# Substitutions at a nanobody interface with a DinB-like protein

Target, a DinB-like domain-containing protein from Chloroflexota (possibly a single domain of it): MLPTEAILAAHRRNWDMIDTALSELDYDLLTRRPEDHCNSVAWILWHMSRVLDTFINTRLMSREQVWGKNGWVSQFNVPDHLEDRGVGWTEQDVSLWTPPEKDIQLGYYEEVKAVFNSSVHELTNDHLAESRIILPVETPRLVADALGQVTWDAIAHGGQIAYLRGLFVGNGWHR

Starting binder, a 113-residue nanobody (VHH): DVQLQASGGGSVQAGGSLRLSCVASQNLDDGYALGWYRQVPGSQRERVALILKDVSEYAGSVEGRFTISRDNAKNSIYLQMNNLKPEDSAVYYCRAEGDKLYWGQGTQVTVSS

Computed backbone of the complex, before any changes:
């Protein structure tokens, strides 16, 4: 078993959880914040997808992100003056953002999921053992360490999405 | 958007030196990871060197021979290439990574035996 198979197994369970959580949320619930200082499912899904896209395409593979390459950036209504992964957004920034339709939100997530899966599947043990500067860490680190970080981030956000689904429409589907 | 213009390529005999330059269209703050990549036909682009703030790192094949540096006043990064070998022949690209990834146009380096 390759180390990447264990990582992909964790992501697969996370994506299955997310997919199930999203399936019964309409636009109103996707964009709802439980309180004014909270993020919506829409924001969390977009932020998580942007982090994965940036990591796998820009930082690891040195290639164009699907965000720009496939035109998603023009469909998400992100204000020009704000950081376009959601980093540093204030509660007012989130409140003023109008997320796109559900099928646009999920379309981007699905493309990122596919590219991430195929790209991680192709990583070798030699590539994982490379040490280099991989942002946001500003000193050389292992590719394996960076992959672990992005995996932790995605699973944390998956848990946030699942929790909000339960808050809005009850658990019943997953406990 | 950031535009990057690379220059300084050329032909040189093995053991020689070249200095590549890359000029950015705007000032890049010190949060940008700046670097040089190279590519031979039929291969993927290969990392040569990166610099972030005062930390530099190099591919093993060039360590000790190449030096990356930056001059913020001129919006420029440089690659000093010493003791060049035929296997260093490639198209060299400068790269800037911040919230987005920007590439320069390539500059050809050819090292003769």
């Amino acid at each position: 078993m390759l180390p990447t198979e264990a990582i992909l197994a964790a992501h697969r369970r996370n994506w299955d959880m997310i997919d199930t959580a999203l399936s019964e949320l309409d636009y109103d619930l996707l964009t709802r914040r439980p309180e004014d200082h909270c993020n919506s499912v829409a924001w969390i899904l977009w932020h998580m997808s942007r982090v994965l896209d940036t990591f796998i395409n820009t930082r690891l593979m040195s290639r164009e992100q699907v965000w720009g390459k496939n035109g998603w950036v023009s469909q998400f209504n992100v204000p020009d003056h704000l950081e376009d992964r959601g980093v540093g957004w204030t509660e007012q920034d989130v409140s003023l953002w109008t997320p796109p339709e559900k099928d646009i939100q999920l379309g981007y997530y699905e493309e990122v999921k596919a590219v991430f899966n195929s790209s991680v599947h192709e990583l070798t043990n030699d590539h994982l053992a490379e040490s280099r500067i991989i942002l946001p860490v500003e000193t050389p680190r292992l590719v394996a360490d960076a992959l672990g970080q992005v995996t932790w981030d995605a699973i944390a956000h998956g848990g946030q999405i699942a929790y909000l689904r339960g808050l809005f429409v009850g658990n019943g589907w997953h406990r | 958007d950031v535009q990057l213009q690379a220059s300084g390529g050329g032909s040189v005999q093995a053991g020689g030196s070249l200095r590549l330059s890359c000029v950015a269209s705007q000032n890049l703050d010190d949060g940008y990871a700046l670097g040089w990549y190279r590519q031979v036909p039929g291969s993927q682009r290969e990392r040569v060197a990166l610099i972030l703030k005062d930390v530099s790192e190099y591919a093993g094949s060039v360590e000790g021979r190449f030096t990356i540096s930056r001059d913020n006043a001129k919006n420029s990064i440089y690659l000093q290439m010493n003791n060049l070998k035929p296997e260093d022949s490639a198209v060299y690209y400068c790269r800037a990574e911040g919230d987005k990834l920007y590439w320069g146009q390539g500059t050809q380096v050819t090292v003769s035996s």

The site on the target comprises the helical residues Thr58 and Arg59, the nearby loop residues Ser62 and Arg63, and a loop stretch running from Glu130 to Pro140. Within that stretch, the hydrophobic Ile133 and Leu135 lie between the charged Arg132 and Glu138. Numbering is sequential along each chain and follows no antibody scheme.

All structures and changes in binding described here are computed, not measured. Each design is made from the best design so far and compared with it.

## CDR2 and CDR3 against the target's loop and helix

The binder bearing Lys53→His/Glu97→His is predicted to hold the target far less well than the starting design. In the starting binder, Lys53 of CDR2 forms a salt bridge with target Glu138, while Glu97 of CDR3 forms one with target Arg59 and lies against Leu135. Histidine is mostly uncharged at neutral pH and would be a poor replacement in either pair. The variant cannot be placed reliably on the target, and the two substitutions' effects cannot be separated.

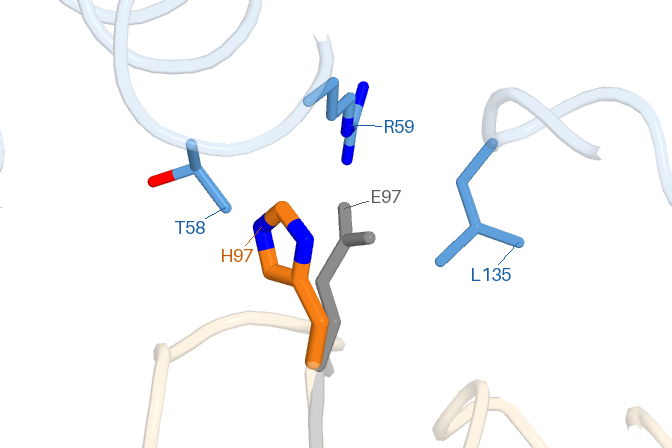
Glu97→His overlaid on the earlier pose near target Thr58, Arg59 and Leu135, with the old side chain in gray, the new one in orange and target residues in blue. Throughout, dashed lines are the polar contacts of just the one model drawn; the description keeps to bonds found in a majority of the models.

Introducing Leu52→Phe/Glu97→Arg gives a decline in predicted binding. Binder Leu52, in CDR2, rests on target Ile133 and Glu138, and phenylalanine is a bulkier hydrophobic replacement. Arginine at 97 would set a positive charge opposite target Arg59. Repulsion is a plausible cause, but no dependable pose emerges and neither change is isolated.

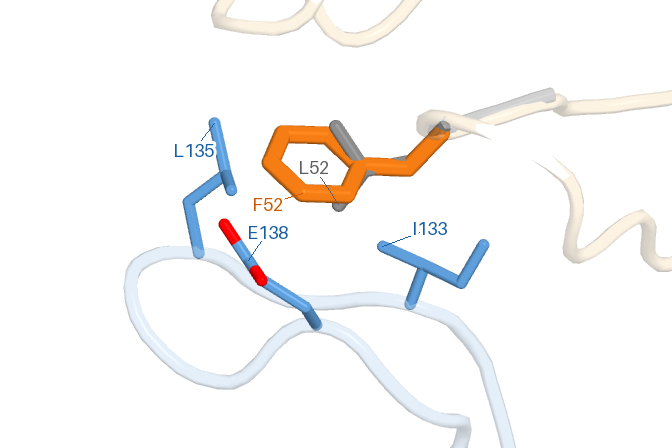
Leu52→Phe overlaid on the earlier pose near target Ile133, Leu135 and Glu138.

Against the target, the Glu57→Asp form is computed to perform worse than the starting design. Binder Glu57, in CDR2, lies along target Arg132 and Ile133 and hydrogen-bonds to the Ile133 backbone. Aspartate keeps the charge but is one methylene shorter. Reach may matter in this setting, although the pose is too uncertain to show what is lost.

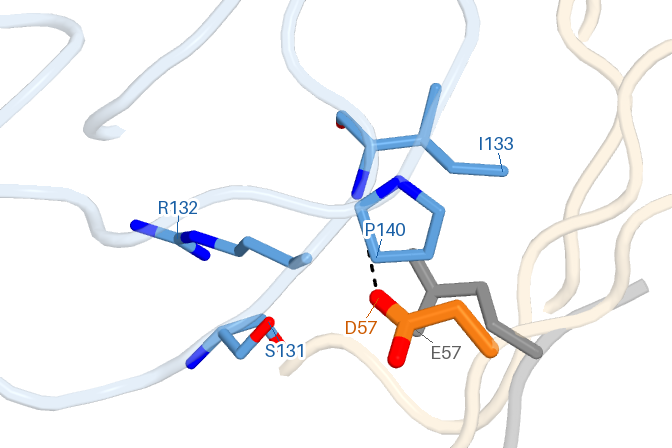
Glu57→Asp beside target Ser131, Arg132, Ile133 and Pro140.

## CDR1 and CDR2 around target Ile133

The prediction for Ala33→Leu is, in brief, much better. In CDR1, the binder's small Ala33 reaches only target Leu135, whereas leucine meets both Ile133 and Leu135. The larger side chain probably fills space over this hydrophobic pair and seats the binder more closely. Consistent with that, binder Leu52 now also touches Leu135, Arg95 gains a hydrogen bond to target Ser62, and Leu101 meets target Arg63. This becomes the best design so far, and Leu33 is carried forward.

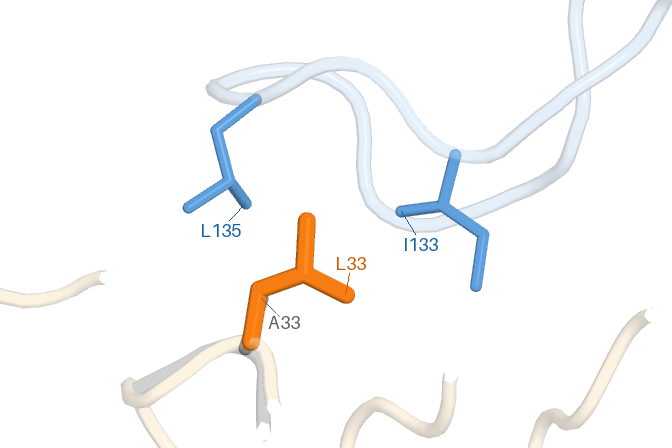
Ala33→Leu beside target Ile133 and Leu135.

With Leu52→Ile/Glu57→Asp in place, predicted binding rises. Binder Ile52 keeps leucine's contacts with target Ile133 and Glu138 but gives up Leu135. Asp57 no longer reaches target Pro140, yet it retains the contacts with Arg132 and Ile133 and the backbone hydrogen bond. Elsewhere, framework Arg47 gains a salt bridge with target Glu130, Leu50 settles against Ile133, and Lys53 presses closer to Glu138.

The gain may come from this wider adjustment, and neither substitution can be credited alone. Since Glu57→Asp was unfavorable in the starting binder, its effect seems to depend on the surrounding residues. Both substitutions are carried forward with Leu33.

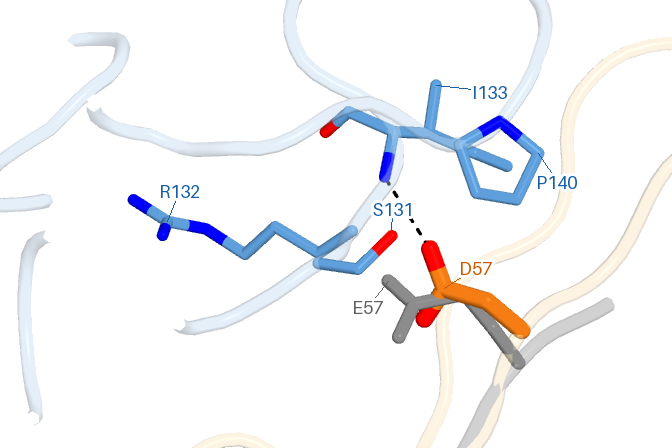
Glu57→Asp with target Ser131, Arg132, Ile133 and Pro140.

The binder bearing Ser56→Arg is expected to hold the target about as well as the best design so far. This CDR2 position only grazes target Ile133 with either side chain, so the added length and charge apparently find no partner. The hydrogen bond from framework Tyr37 to target Ser62 is lost, without an evident cost. Ser56 is retained.

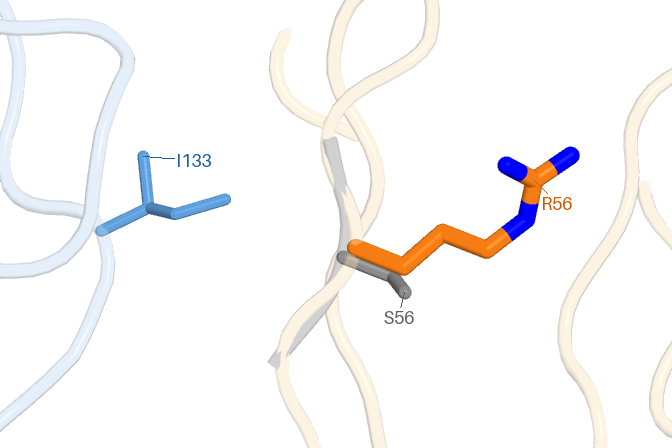
Ser56→Arg beside target Ile133.

## Positions facing target Arg59 and Glu138

Introducing Glu97→Thr brings a steep decline in predicted binding. In the best design so far, binder Glu97 lies against target Thr58 and Leu135 while forming its salt bridge with Arg59. Threonine is short and neutral, and the variant has no trustworthy pose. As a lone substitution, it shows that position 97 matters, presumably through charge, reach or both.

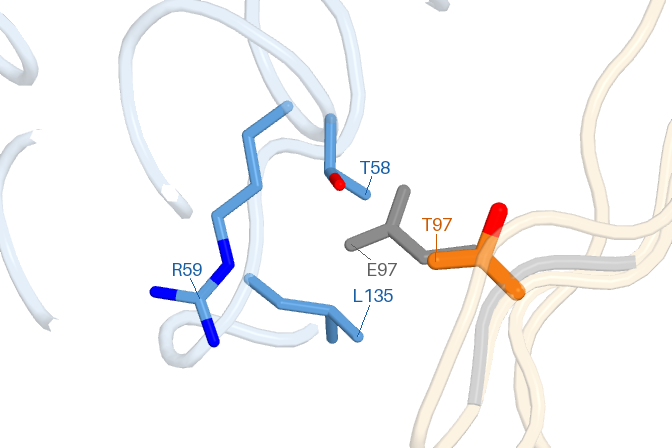
Glu97→Thr overlaid on the earlier pose near target Thr58, Arg59 and Leu135.

Against the target, the Ile52→Ser/Ser56→Ala form is predicted to perform far worse than the best design so far. Binder Ile52 covers target Ile133 and Glu138, which a small polar serine could hardly do, whereas Ser56 is peripheral. Position 52 is therefore the likelier source of the loss, but the changes come together and the binding arrangement is unresolved.

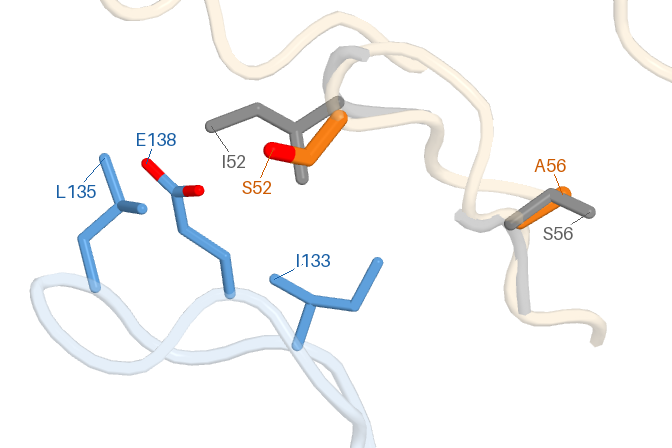
Ile52→Ser/Ser56→Ala overlaid on the earlier pose near target Ile133, Leu135 and Glu138.

The computed verdict on Glu97→Leu is much worse. Leucine is close to glutamate in size and could in principle preserve the binder's contacts with target Thr58 and Leu135, but it cannot pair with Arg59. No reliable pose is found. Together with the threonine result, this suggests that the carboxylate matters more than bulk alone.

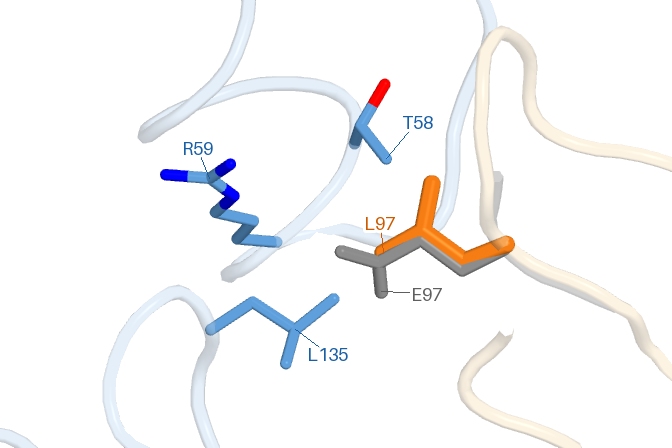
Glu97→Leu overlaid on the earlier pose near target Thr58, Arg59 and Leu135.

## Across the three CDR loops

With Leu33→Ile/Leu101→Gln in place, predicted binding falls. Binder Ile33 still meets target Ile133 and Leu135. In CDR3, Leu101 rests on target Ser62 and Arg63, whereas glutamine contacts Thr58 and hydrogen-bonds to the Arg63 backbone. Binder Arg95 trades its hydrogen bond to Ser62 for simple contact, Arg47 loses its salt bridge with target Glu130, and Glu97 leaves Leu135. These losses appear to outweigh the new hydrogen bond, though either substitution could be responsible.

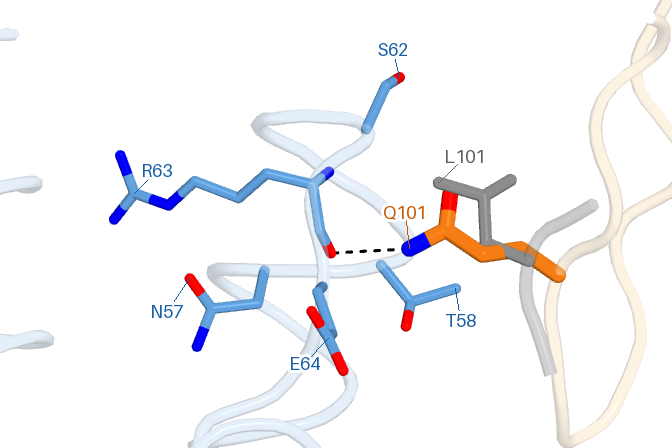
Leu101→Gln among target Asn57, Thr58, Ser62, Arg63 and Glu64.

The binder bearing Lys53→Gly is predicted to hold the target far less well than the best design so far. Lysine lies against target Glu138 and forms a salt bridge with it, while glycine makes no stable contact. The binder shifts, Tyr37 loses its hydrogen bond to target Ser62, and Asp57 loses both its Arg132 contact and its bond to the Ile133 backbone. Lys53 thus seems to anchor the pose, although glycine may also loosen CDR2 itself.

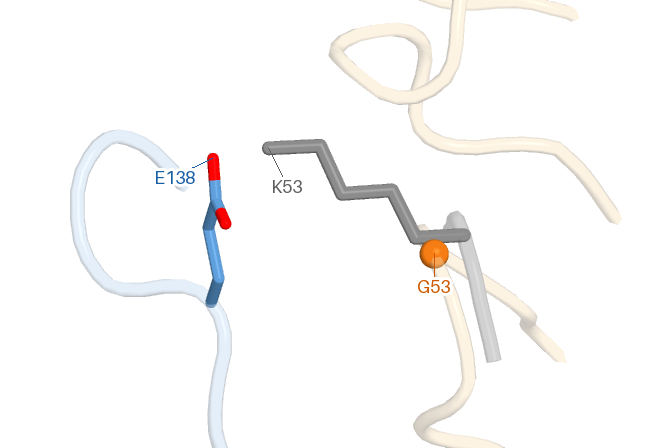
Lys53→Gly beside target Glu138.

Introducing Val55→Leu/Glu97→Leu produces a large decline in predicted binding. Binder Val55, in CDR2, only brushes target Ile133, Glu138, Thr139 and Pro140, and without a dependable pose the fit of leucine is unknown. Glu97→Leu removes the partner of target Arg59 and is very costly by itself, so little can be inferred about position 55 except that leucine there does not rescue the design.

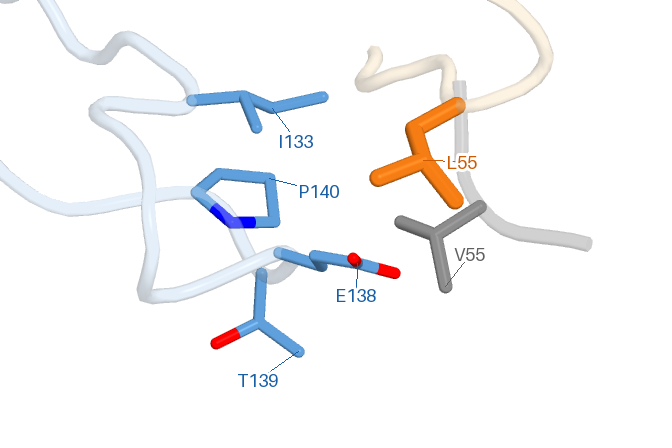
Val55→Leu beside target Ile133, Glu138, Thr139 and Pro140.

Against the target, the Gly31→Leu/Ile52→Asp form is computed to perform far worse than the best design so far. Binder Gly31, in CDR1, makes only glancing contact with target Leu135, and leucine would add bulk and restrict the backbone. Aspartate at 52 would replace a hydrophobic contact with a negative charge beside target Ile133 and the like-charged Glu138. Either could explain the result, and the pose remains uncertain.

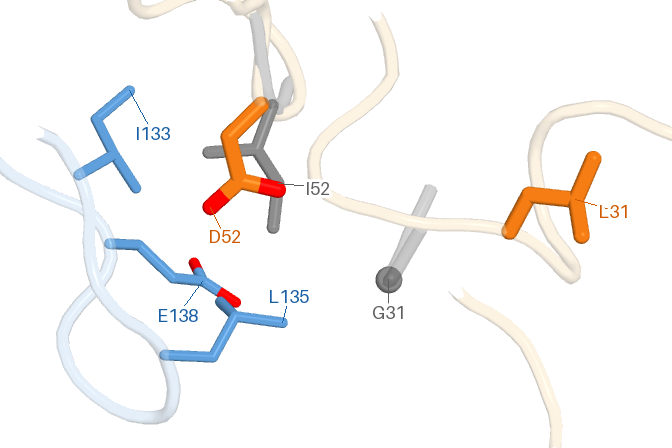
Gly31→Leu/Ile52→Asp overlaid on the earlier pose near target Ile133, Leu135 and Glu138.

Put briefly, the prediction for Leu33→Phe/Leu101→Gly is much worse. A rigid ring at binder position 33 may crowd the space that leucine occupies over target Ile133 and Leu135. Glycine at 101 removes the side chain that meets target Ser62 and Arg63. The variant cannot be positioned with confidence, and the loss cannot be assigned to either change.

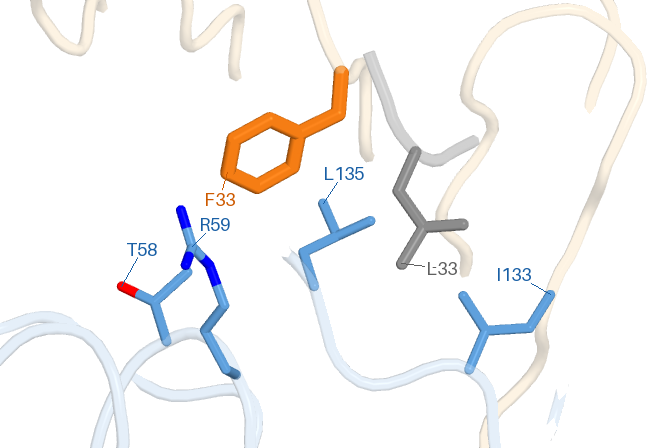
Leu33→Phe with target Thr58, Arg59, Ile133 and Leu135.

With Ile52→Tyr in place, predicted binding stays about level. Tyrosine keeps the contacts with target Ile133 and Glu138 and adds Leu135, while binder Val55 comes to rest on Ile133 and Thr139. In exchange, Lys53 no longer lies closely against Glu138, and Glu97 loses contact with Leu135. Gains and losses appear to balance, and Ile52 is retained. Room for a ring here also suggests that the earlier Leu52→Phe/Glu97→Arg decline owes more to the arginine.

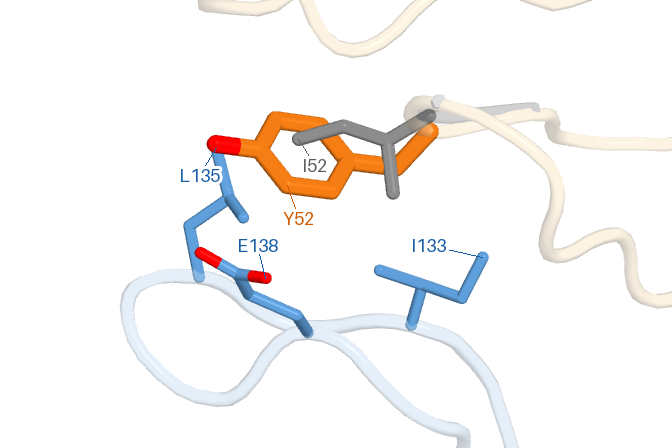
Ile52→Tyr beside target Ile133, Leu135 and Glu138.

## The interface as a whole

The best design overall carries Ala33→Leu/Leu52→Ile/Glu57→Asp. It is predicted to bind far better than the starting nanobody, with a confidently modelled interface.

Final binder: DVQLQASGGGSVQAGGSLRLSCVASQNLDDGYLLGWYRQVPGSQRERVALIIKDVSDYAGSVEGRFTISRDNAKNSIYLQMNNLKPEDSAVYYCRAEGDKLYWGQGTQVTVSS

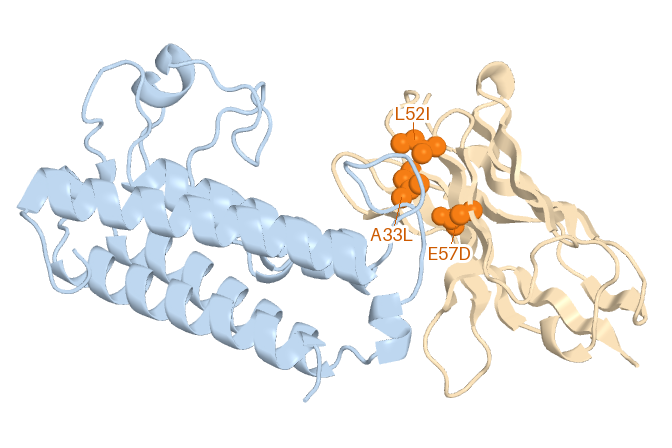
The final complex, with the target in pale blue, the binder in pale orange and side chains that differ from the start as orange spheres.

The predictions favor hydrophobic cover over target Ile133 and Leu135, flanked by complementary charges. Leucine at binder position 33 gives the clearest gain, with Leu50 and a substantial side chain at 52, either isoleucine or tyrosine, completing the cover. Binder Lys53 opposite target Glu138 and Glu97 opposite target Arg59 are the charges to preserve.

Around this core, an acidic residue at binder position 57 hydrogen-bonds to the target's Ile133 backbone, with aspartate favored only in the company of Leu33 and Ile52. Binder Arg47 pairs with target Glu130, while Tyr37, Arg95, Leu101 and Trp103 gather around target Ser62. Arginine at the peripheral position 56 adds nothing.

The predictions argue most directly against removing the charged side chains at binder positions 53 and 97. On the weaker evidence of paired substitutions, they also disfavor serine or aspartate at 52, isoleucine or phenylalanine at 33, and glutamine or glycine at 101.